# Designing a minibinder for ribosomal protein uS8

How does a small protein grip an exposed hydrophobic patch ringed by charges? It must cover the nonpolar side chains while leaving nearby acids and bases either paired or in water. Our target, small ribosomal subunit protein uS8 from the Microgenomates group, poses this problem across its strands and loops. All structures and binding outcomes here are predictions, with no measurements behind them.

Target: MIHQASDLPIRLKNGYLAKKPMIVVAHSKGTVSILELLKENRYISEFEIVEENNKKAITVTLLYTDKKPAITNVKIISKPGRRIYNPVKKLQPVLGGMGMALISTPQGIVTDTKAREVGIGGEVLFYIW

Starting binder: DEEYGADDYDEEEIAVMAQAFVRRRRRRRGESEEDEADDEEIARHAATVRAAVAAGAPPEEIRRSPEFRAMMRLGLRRAQRRERRRARQ

The two are predicted to dock like this:
């Protein structure tokens, strides 16, 4: 995750705090995988990959319901100098189950819910709620 | 104008957002006539924003412009209408 995934949650948090309708993030396969999960779980409205001058970027449309942001906060867990790997049984519920964790596994990036369903652990990237 | 945060977008973000809005018109399969009309109006404003970026206008001037504000406001309105439609399905 050479830092692209850690930038995404921070940009999401800052975008929602600033009440932006949209943010822009750098393109990567990992970022796209994370954004797909966030869209499925209604933490964002949609995203679109945009190419300009042979460089890809992603616009992310933020989701507000009754003016409330879909993401209240994030907590970065794995960092470049310290990767945090947890077996499934060590995964903590986020806000009593009201949020989710993004986990990088050999089978791809999944949510904590999916990780529990299949019984696979991995590198915990960040929590979001 | 103040219902969304548009006062701190940097030059890179402005350029990418404007390109996305212009391209959205060209890629379109209209979900509704309202979406198509909004996308067309948004694209007109986005083209002006792109020209300002290419001309080197400072980001703070672009952010204050009527075209940038219209682009962002209409884009948000279109997105909210689309979300309400999805919620009813």

Each design makes replacements in the parent sequence, meaning the best binder so far.

## 1. Positions 13 and 86

Binder Glu13 rests against target Val24, and binder Arg86 sits near the like-charged target Arg42. Do glutamate 13 to isoleucine and arginine 86 to isoleucine weaken binding?

Result: Yes, predicted binding is far weaker, and the parent stays. No reliable pose emerges, so removing a possible repulsion is evidently not enough.

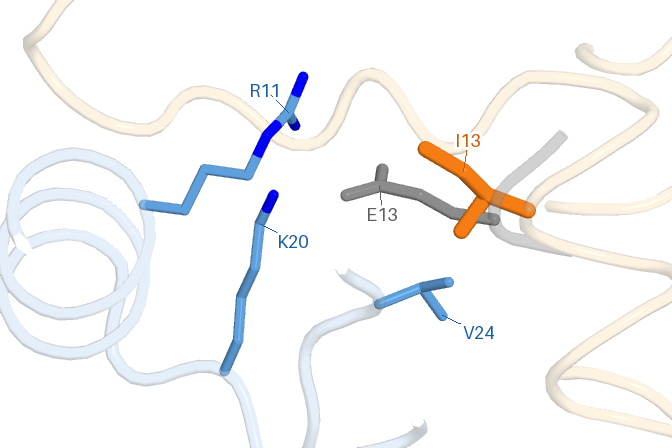
Glutamate 13 to isoleucine beside target Arg11, Lys20 and Val24, with the old side chain gray, the new orange and the target blue. Each close-up shows one of several predicted models, with close polar atoms joined by dashes; the text counts only contacts that most of the models share.

## 2. Positions 19, 23 and 83

Take glutamine 19 to glutamate, arginine 23 to methionine and glutamate 83 to threonine. The originals respectively touch target Val50, graze its strand and pair with target Arg42. Better or worse?

Result: Far worse in prediction, with no settled pose. A lost salt bridge may contribute.

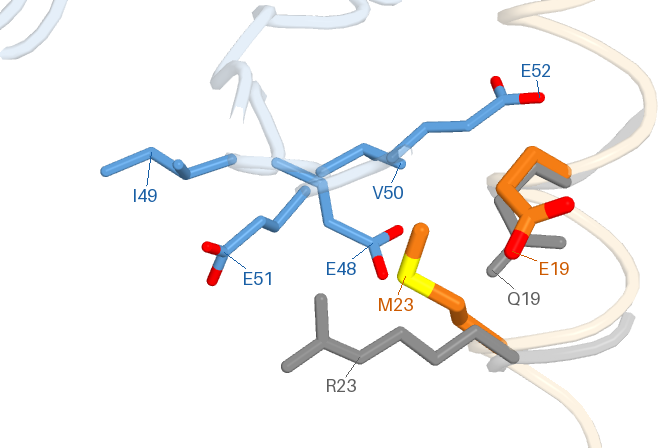
Arginine 23 to methionine and glutamine 19 to glutamate, overlaid on the parent pose near target Glu48 and Val50.

## 3. Positions 9, 21 and 24

Binder Tyr9 hydrogen-bonds to the backbone of target Met22, binder Phe21 touches that methionine, and binder Arg24 pairs with target Glu48. What happens with tyrosine 9 to glutamine, phenylalanine 21 to leucine and arginine 24 to lysine?

Result: Computed binding deteriorates sharply. Placement becomes uncertain, perhaps because two aromatic rings disappear.

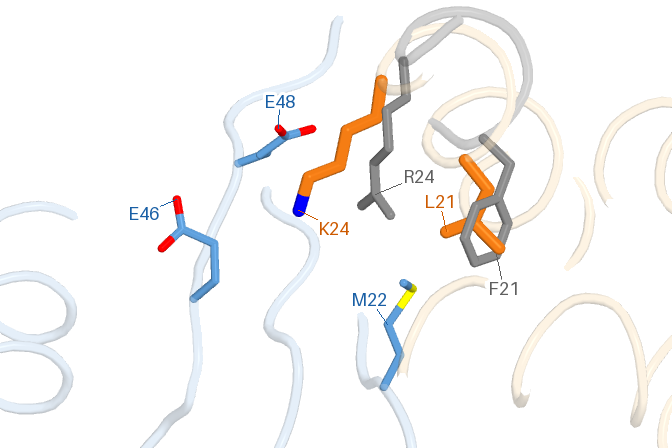
Arginine 24 to lysine and phenylalanine 21 to leucine, with target Met22 and Glu48.

## 4. Positions 9 and 24

These binder loop residues meet target Lys20 and Glu48, respectively. Do tyrosine 9 to phenylalanine and arginine 24 to tyrosine make a weaker binder?

Result: Yes, much weaker as modelled, without a dependable pose. Phenylalanine lacks the hydroxyl for the backbone hydrogen bond, a possible cause.

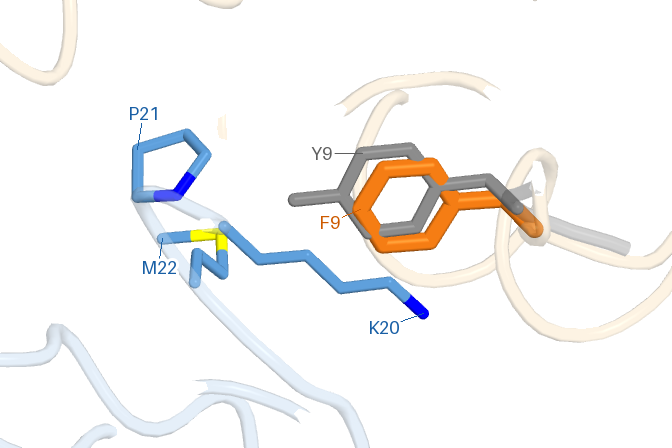
Tyrosine 9 to phenylalanine, with target Lys20, Pro21 and Met22.

## 5. Positions 9, 13 and 23

Consider tyrosine 9 to aspartate, glutamate 13 to aspartate and arginine 23 to alanine. The first two originals lie against target Lys20 and Val24. Would you expect better or worse?

Result: Predicted binding is far worse. The pose is unresolved; short aspartates may cover this surface poorly.

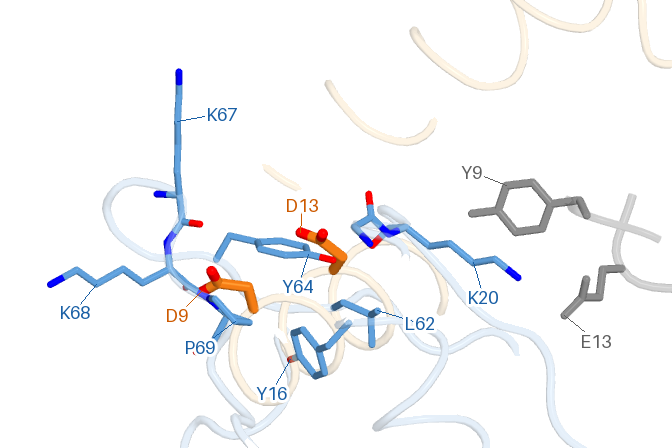
Tyrosine 9 and glutamate 13 to aspartate, overlaid on the parent pose, with target Lys19, Lys20 and Tyr64.

## 6. Positions 8 and 27

Binder Asp8 and Arg27 form salt bridges from loops to target Lys20 and Glu48. What follows from aspartate 8 to phenylalanine and arginine 27 to glutamine?

Result: Expected binding falls steeply, with no trustworthy pose. Both charges disappear, though that does not prove either bridge essential.

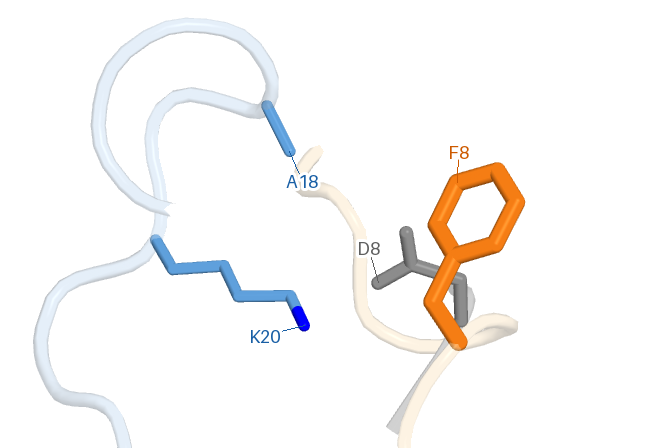
Aspartate 8 to phenylalanine, with target Ala18 and Lys20.

## 7. Positions 17, 27 and 72

Binder Met17 covers target Met22 and Val24, while binder Met72 covers target Pro21. Do methionine 17 to phenylalanine, arginine 27 to tyrosine and methionine 72 to tryptophan weaken binding?

Result: Yes, greatly, in prediction. No clear pose remains; rigid rings may fit badly where flexible methionines sat.

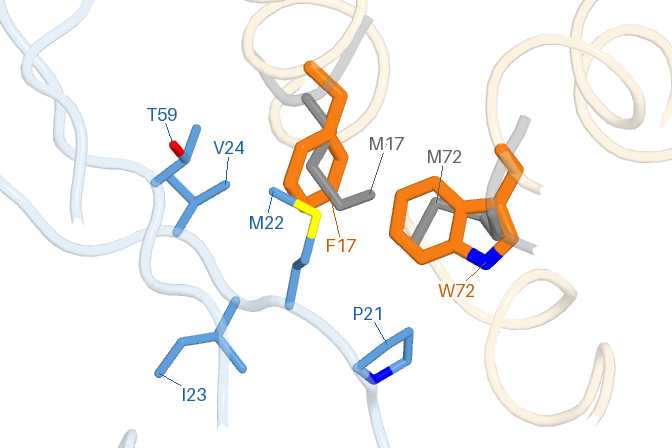
Methionine 17 to phenylalanine and methionine 72 to tryptophan, with target Pro21, Met22 and Val24.

## 8. Positions 16 and 21

In the binder's first helix, Val16 nestles among target Val24, Val50 and Ala57. Is valine 16 to lysine, with phenylalanine 21 to leucine, better or worse?

Result: Much worse as computed, and the placement is uncertain. Burying a charge among nonpolar groups is a plausible cost.

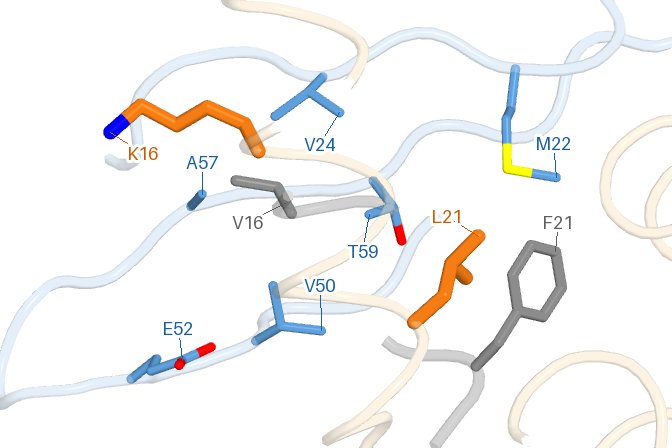
Valine 16 to lysine and phenylalanine 21 to leucine, with target Met22, Val24 and Val50.

## 9. Positions 24 and 82

Binder Arg24 and Arg82 pair with target Glu48 and Glu46. What happens with arginine 24 to phenylalanine and arginine 82 to histidine?

Result: Predicted binding stays about level, and the starting binder remains the parent. Binder Phe24 leans on target Met22, perhaps offsetting the lost bridges, while the histidine only grazes target Ser45.

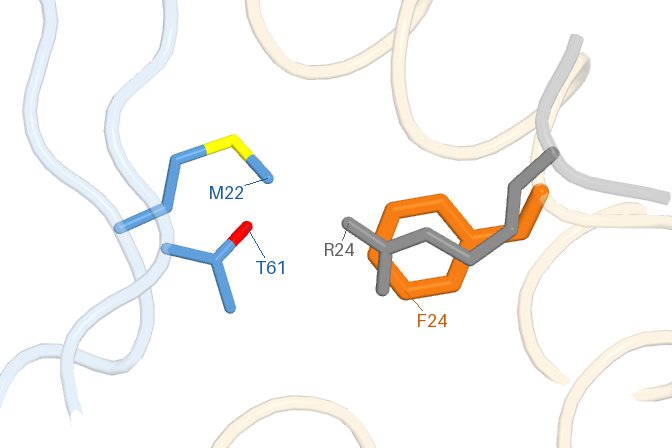
Arginine 24 to phenylalanine near target Met22 and Thr61, with the parent overlaid on the new pose.

## 10. Positions 75 and 87

Neither position, both in the binder's fourth helix, steadily touches the target. Do glycine 75 to arginine and alanine 87 to arginine weaken binding?

Result: No, predicted binding is stronger, and both replacements enter the parent sequence. Binder Arg75 bridges target Glu46 and Glu48, and binder Arg87 meets target Thr65. Binder Arg78 also pairs with target Glu46, while binder Arg24 and Arg27 release target Glu48. A helix may present charges more steadily than a loop, although neither replacement is tested alone.

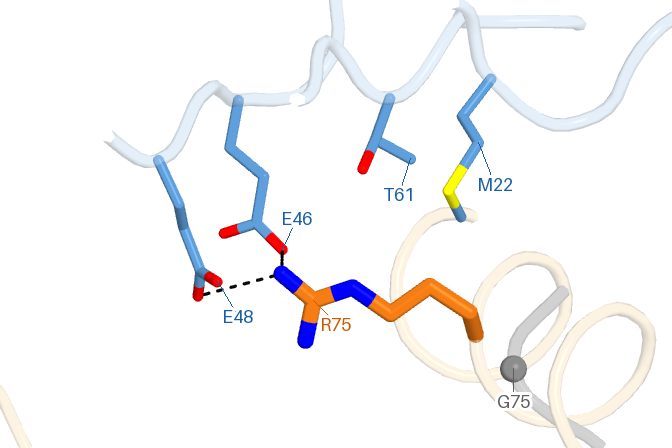
Glycine 75 to arginine, with target Met22, Glu46, Glu48 and Thr61.

## 11. Positions 20, 72 and 76

Binder Ala20 touches target Val50; binder Met72 and Leu76 share target Pro21 and reach target Met22 and Tyr64, respectively. How would you judge alanine 20 to valine, methionine 72 to isoleucine and leucine 76 to isoleucine?

Result: Far worse as modelled, so the parent stays. Of those contacts, only the ones to target Pro21 survive. Side chains branched near the backbone may fit these helices poorly.

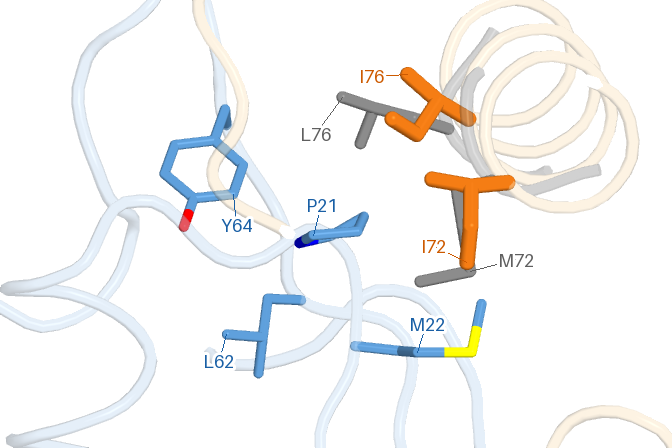
Methionine 72 and leucine 76 to isoleucine, with target Pro21, Met22 and Tyr64.

## 12. Positions 10 and 25

Binder Asp10 grazes target Met1, and binder Arg25 now pairs with target Glu48. What happens with aspartate 10 to phenylalanine and arginine 25 to tyrosine?

Result: Computed binding deteriorates greatly. Two loop charges give way to rings, but without a reliable pose the cause is unclear.

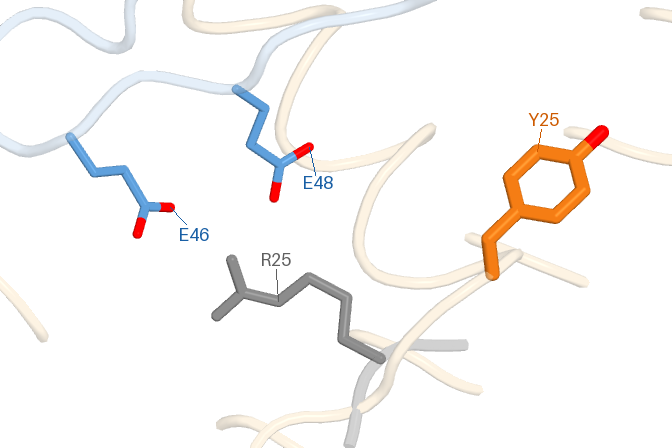
Arginine 25 to tyrosine, overlaid on the parent pose, with target Glu46 and Glu48.

## 13. Positions 79 and 87

Binder Ala79 skims target Ser45 and Thr61, and binder Arg87 touches target Thr65. Do alanine 79 to threonine and arginine 87 to tyrosine weaken binding?

Result: Yes, predicted binding is weaker. The threonine meets target Thr61 and the tyrosine hydrogen-bonds to target Arg42, but binder Arg78 loses target Glu46. The losses apparently outweigh the gains.

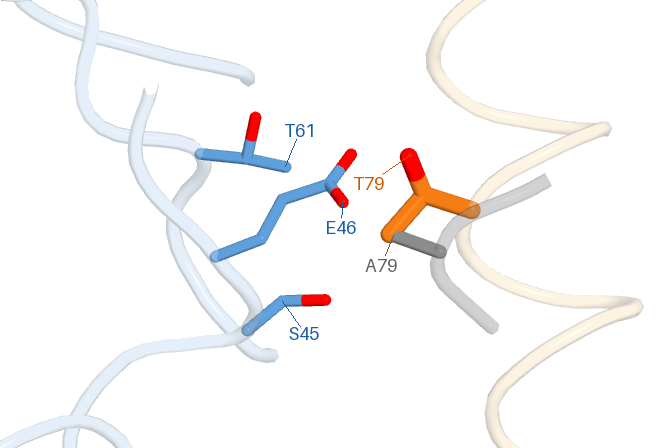
Alanine 79 to threonine, with target Ser45, Glu46 and Thr61.

## 14. Positions 15, 75 and 83

Binder Ala15 brushes target Glu52, while binder Arg75 and Glu83 hold salt bridges. Are alanine 15 to leucine, arginine 75 to valine and glutamate 83 to glutamine better or worse?

Result: Worse in prediction. The pose shifts, the valine finds no steady partner, and the glutamine lies against target Pro21, Thr61 and Tyr64. The charge pairs probably help position this helix.

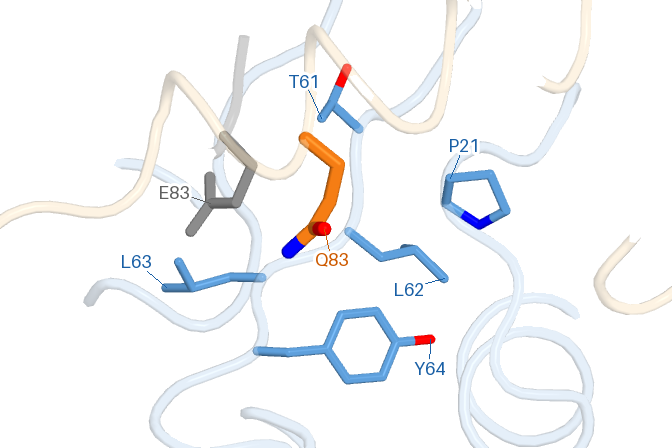
Glutamate 83 to glutamine near target Pro21, Thr61 and Tyr64, with the parent overlaid on the new pose.

## 15. Positions 5, 10 and 80

Binder Gly5 shares a backbone hydrogen bond with target Lys19; binder Asp10 and Gln80 graze target Met1 and Tyr64. What happens with glycine 5 to asparagine, aspartate 10 to serine and glutamine 80 to glutamate?

Result: Predicted binding improves, and all three join the parent sequence. The contacts do not explain it: the backbone bond disappears, as does the bridge from binder Asp8 to target Lys20.

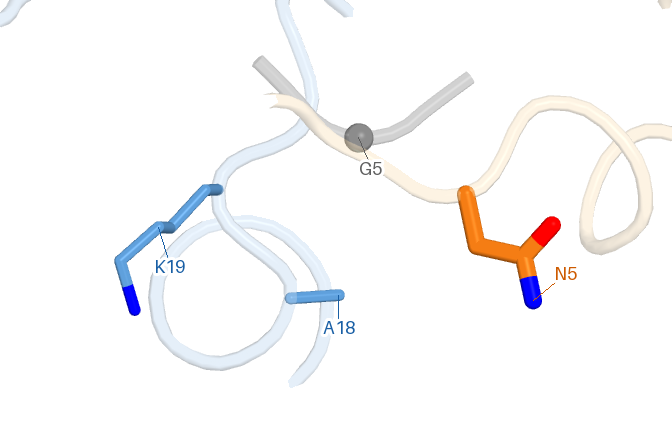
Glycine 5 to asparagine, with target Ala18 and Lys19.

## 16. Positions 9, 75 and 86

Binder Tyr9 and Arg75 both touch target Met22, and binder Arg86 lies against target Arg42. Do tyrosine 9 to methionine, arginine 75 to tyrosine and arginine 86 to glutamine weaken binding?

Result: Yes, modelled binding is far weaker, with no settled pose. Losing the hydroxyl at 9 and the charge at 75 may be responsible.

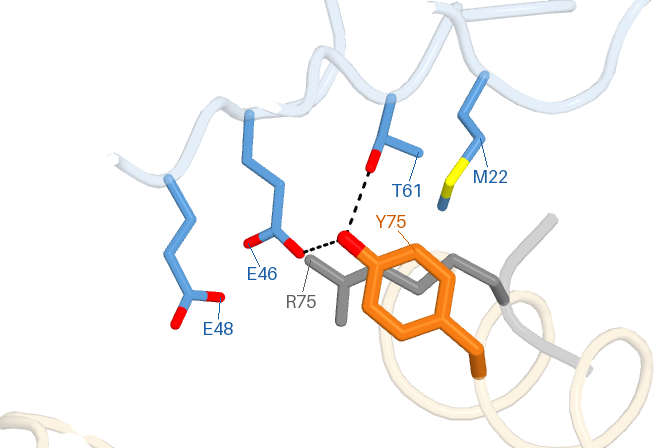
Arginine 75 to tyrosine, with target Met22, Glu46, Glu48 and Thr61.

## 17. Positions 20, 25 and 79

Binder Ala20 and Ala79 skim the target's strands, while binder Arg25 now lacks a steady partner. Are alanine 20 to arginine, arginine 25 to asparagine and alanine 79 to threonine better or worse?

Result: Far worse as computed. The pose is uncertain; larger side chains may crowd the interface.

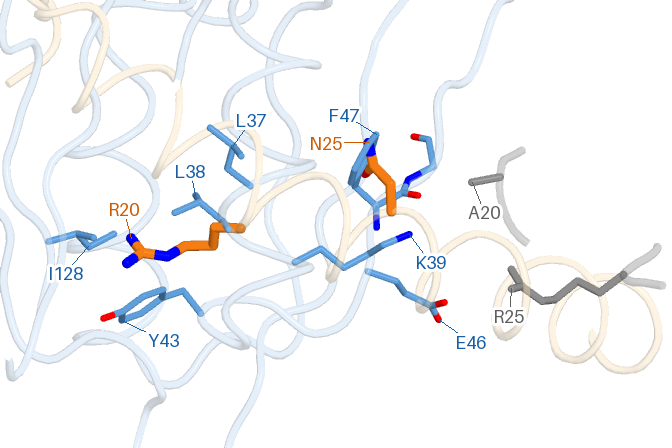
Alanine 20 to arginine and arginine 25 to asparagine, overlaid on the parent pose, with target Glu46, Phe47 and Glu48.

## What does this target want?

The best is design 15, which also carries the replacements of design 10 and is predicted to bind far better than the start.

Final binder: DEEYNADDYSEEEIAVMAQAFVRRRRRRRGESEEDEADDEEIARHAATVRAAVAAGAPPEEIRRSPEFRAMMRLRLRRAERRERRRRRQ

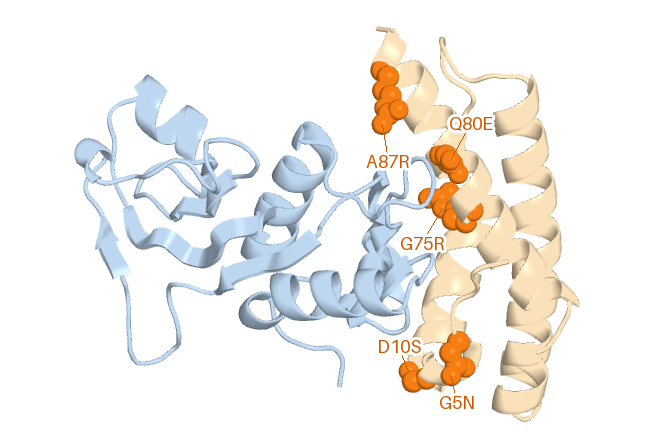
The final complex, with the target pale blue, the binder pale orange and changed side chains as orange spheres.

The predictions favor a nonpolar center: binder Val16 against target Val24, Val50 and Ala57, with binder Met17, Phe21, Met72 and Leu76 around target Pro21 and Met22. Binder Tyr9 adds a hydrogen bond to the target backbone. At the edge, they favor complementary charges on the fourth helix, with binder Arg75 and Arg78 facing the target's Glu46–Glu48 patch and binder Glu83 facing target Arg42.

They disfavor designs that replace binder Tyr9 or Arg75, put charge at 16, or put bulky rings or isoleucine at 72, while several loop salt bridges appear dispensable. Because replacements always come in groups, each preference remains an inference.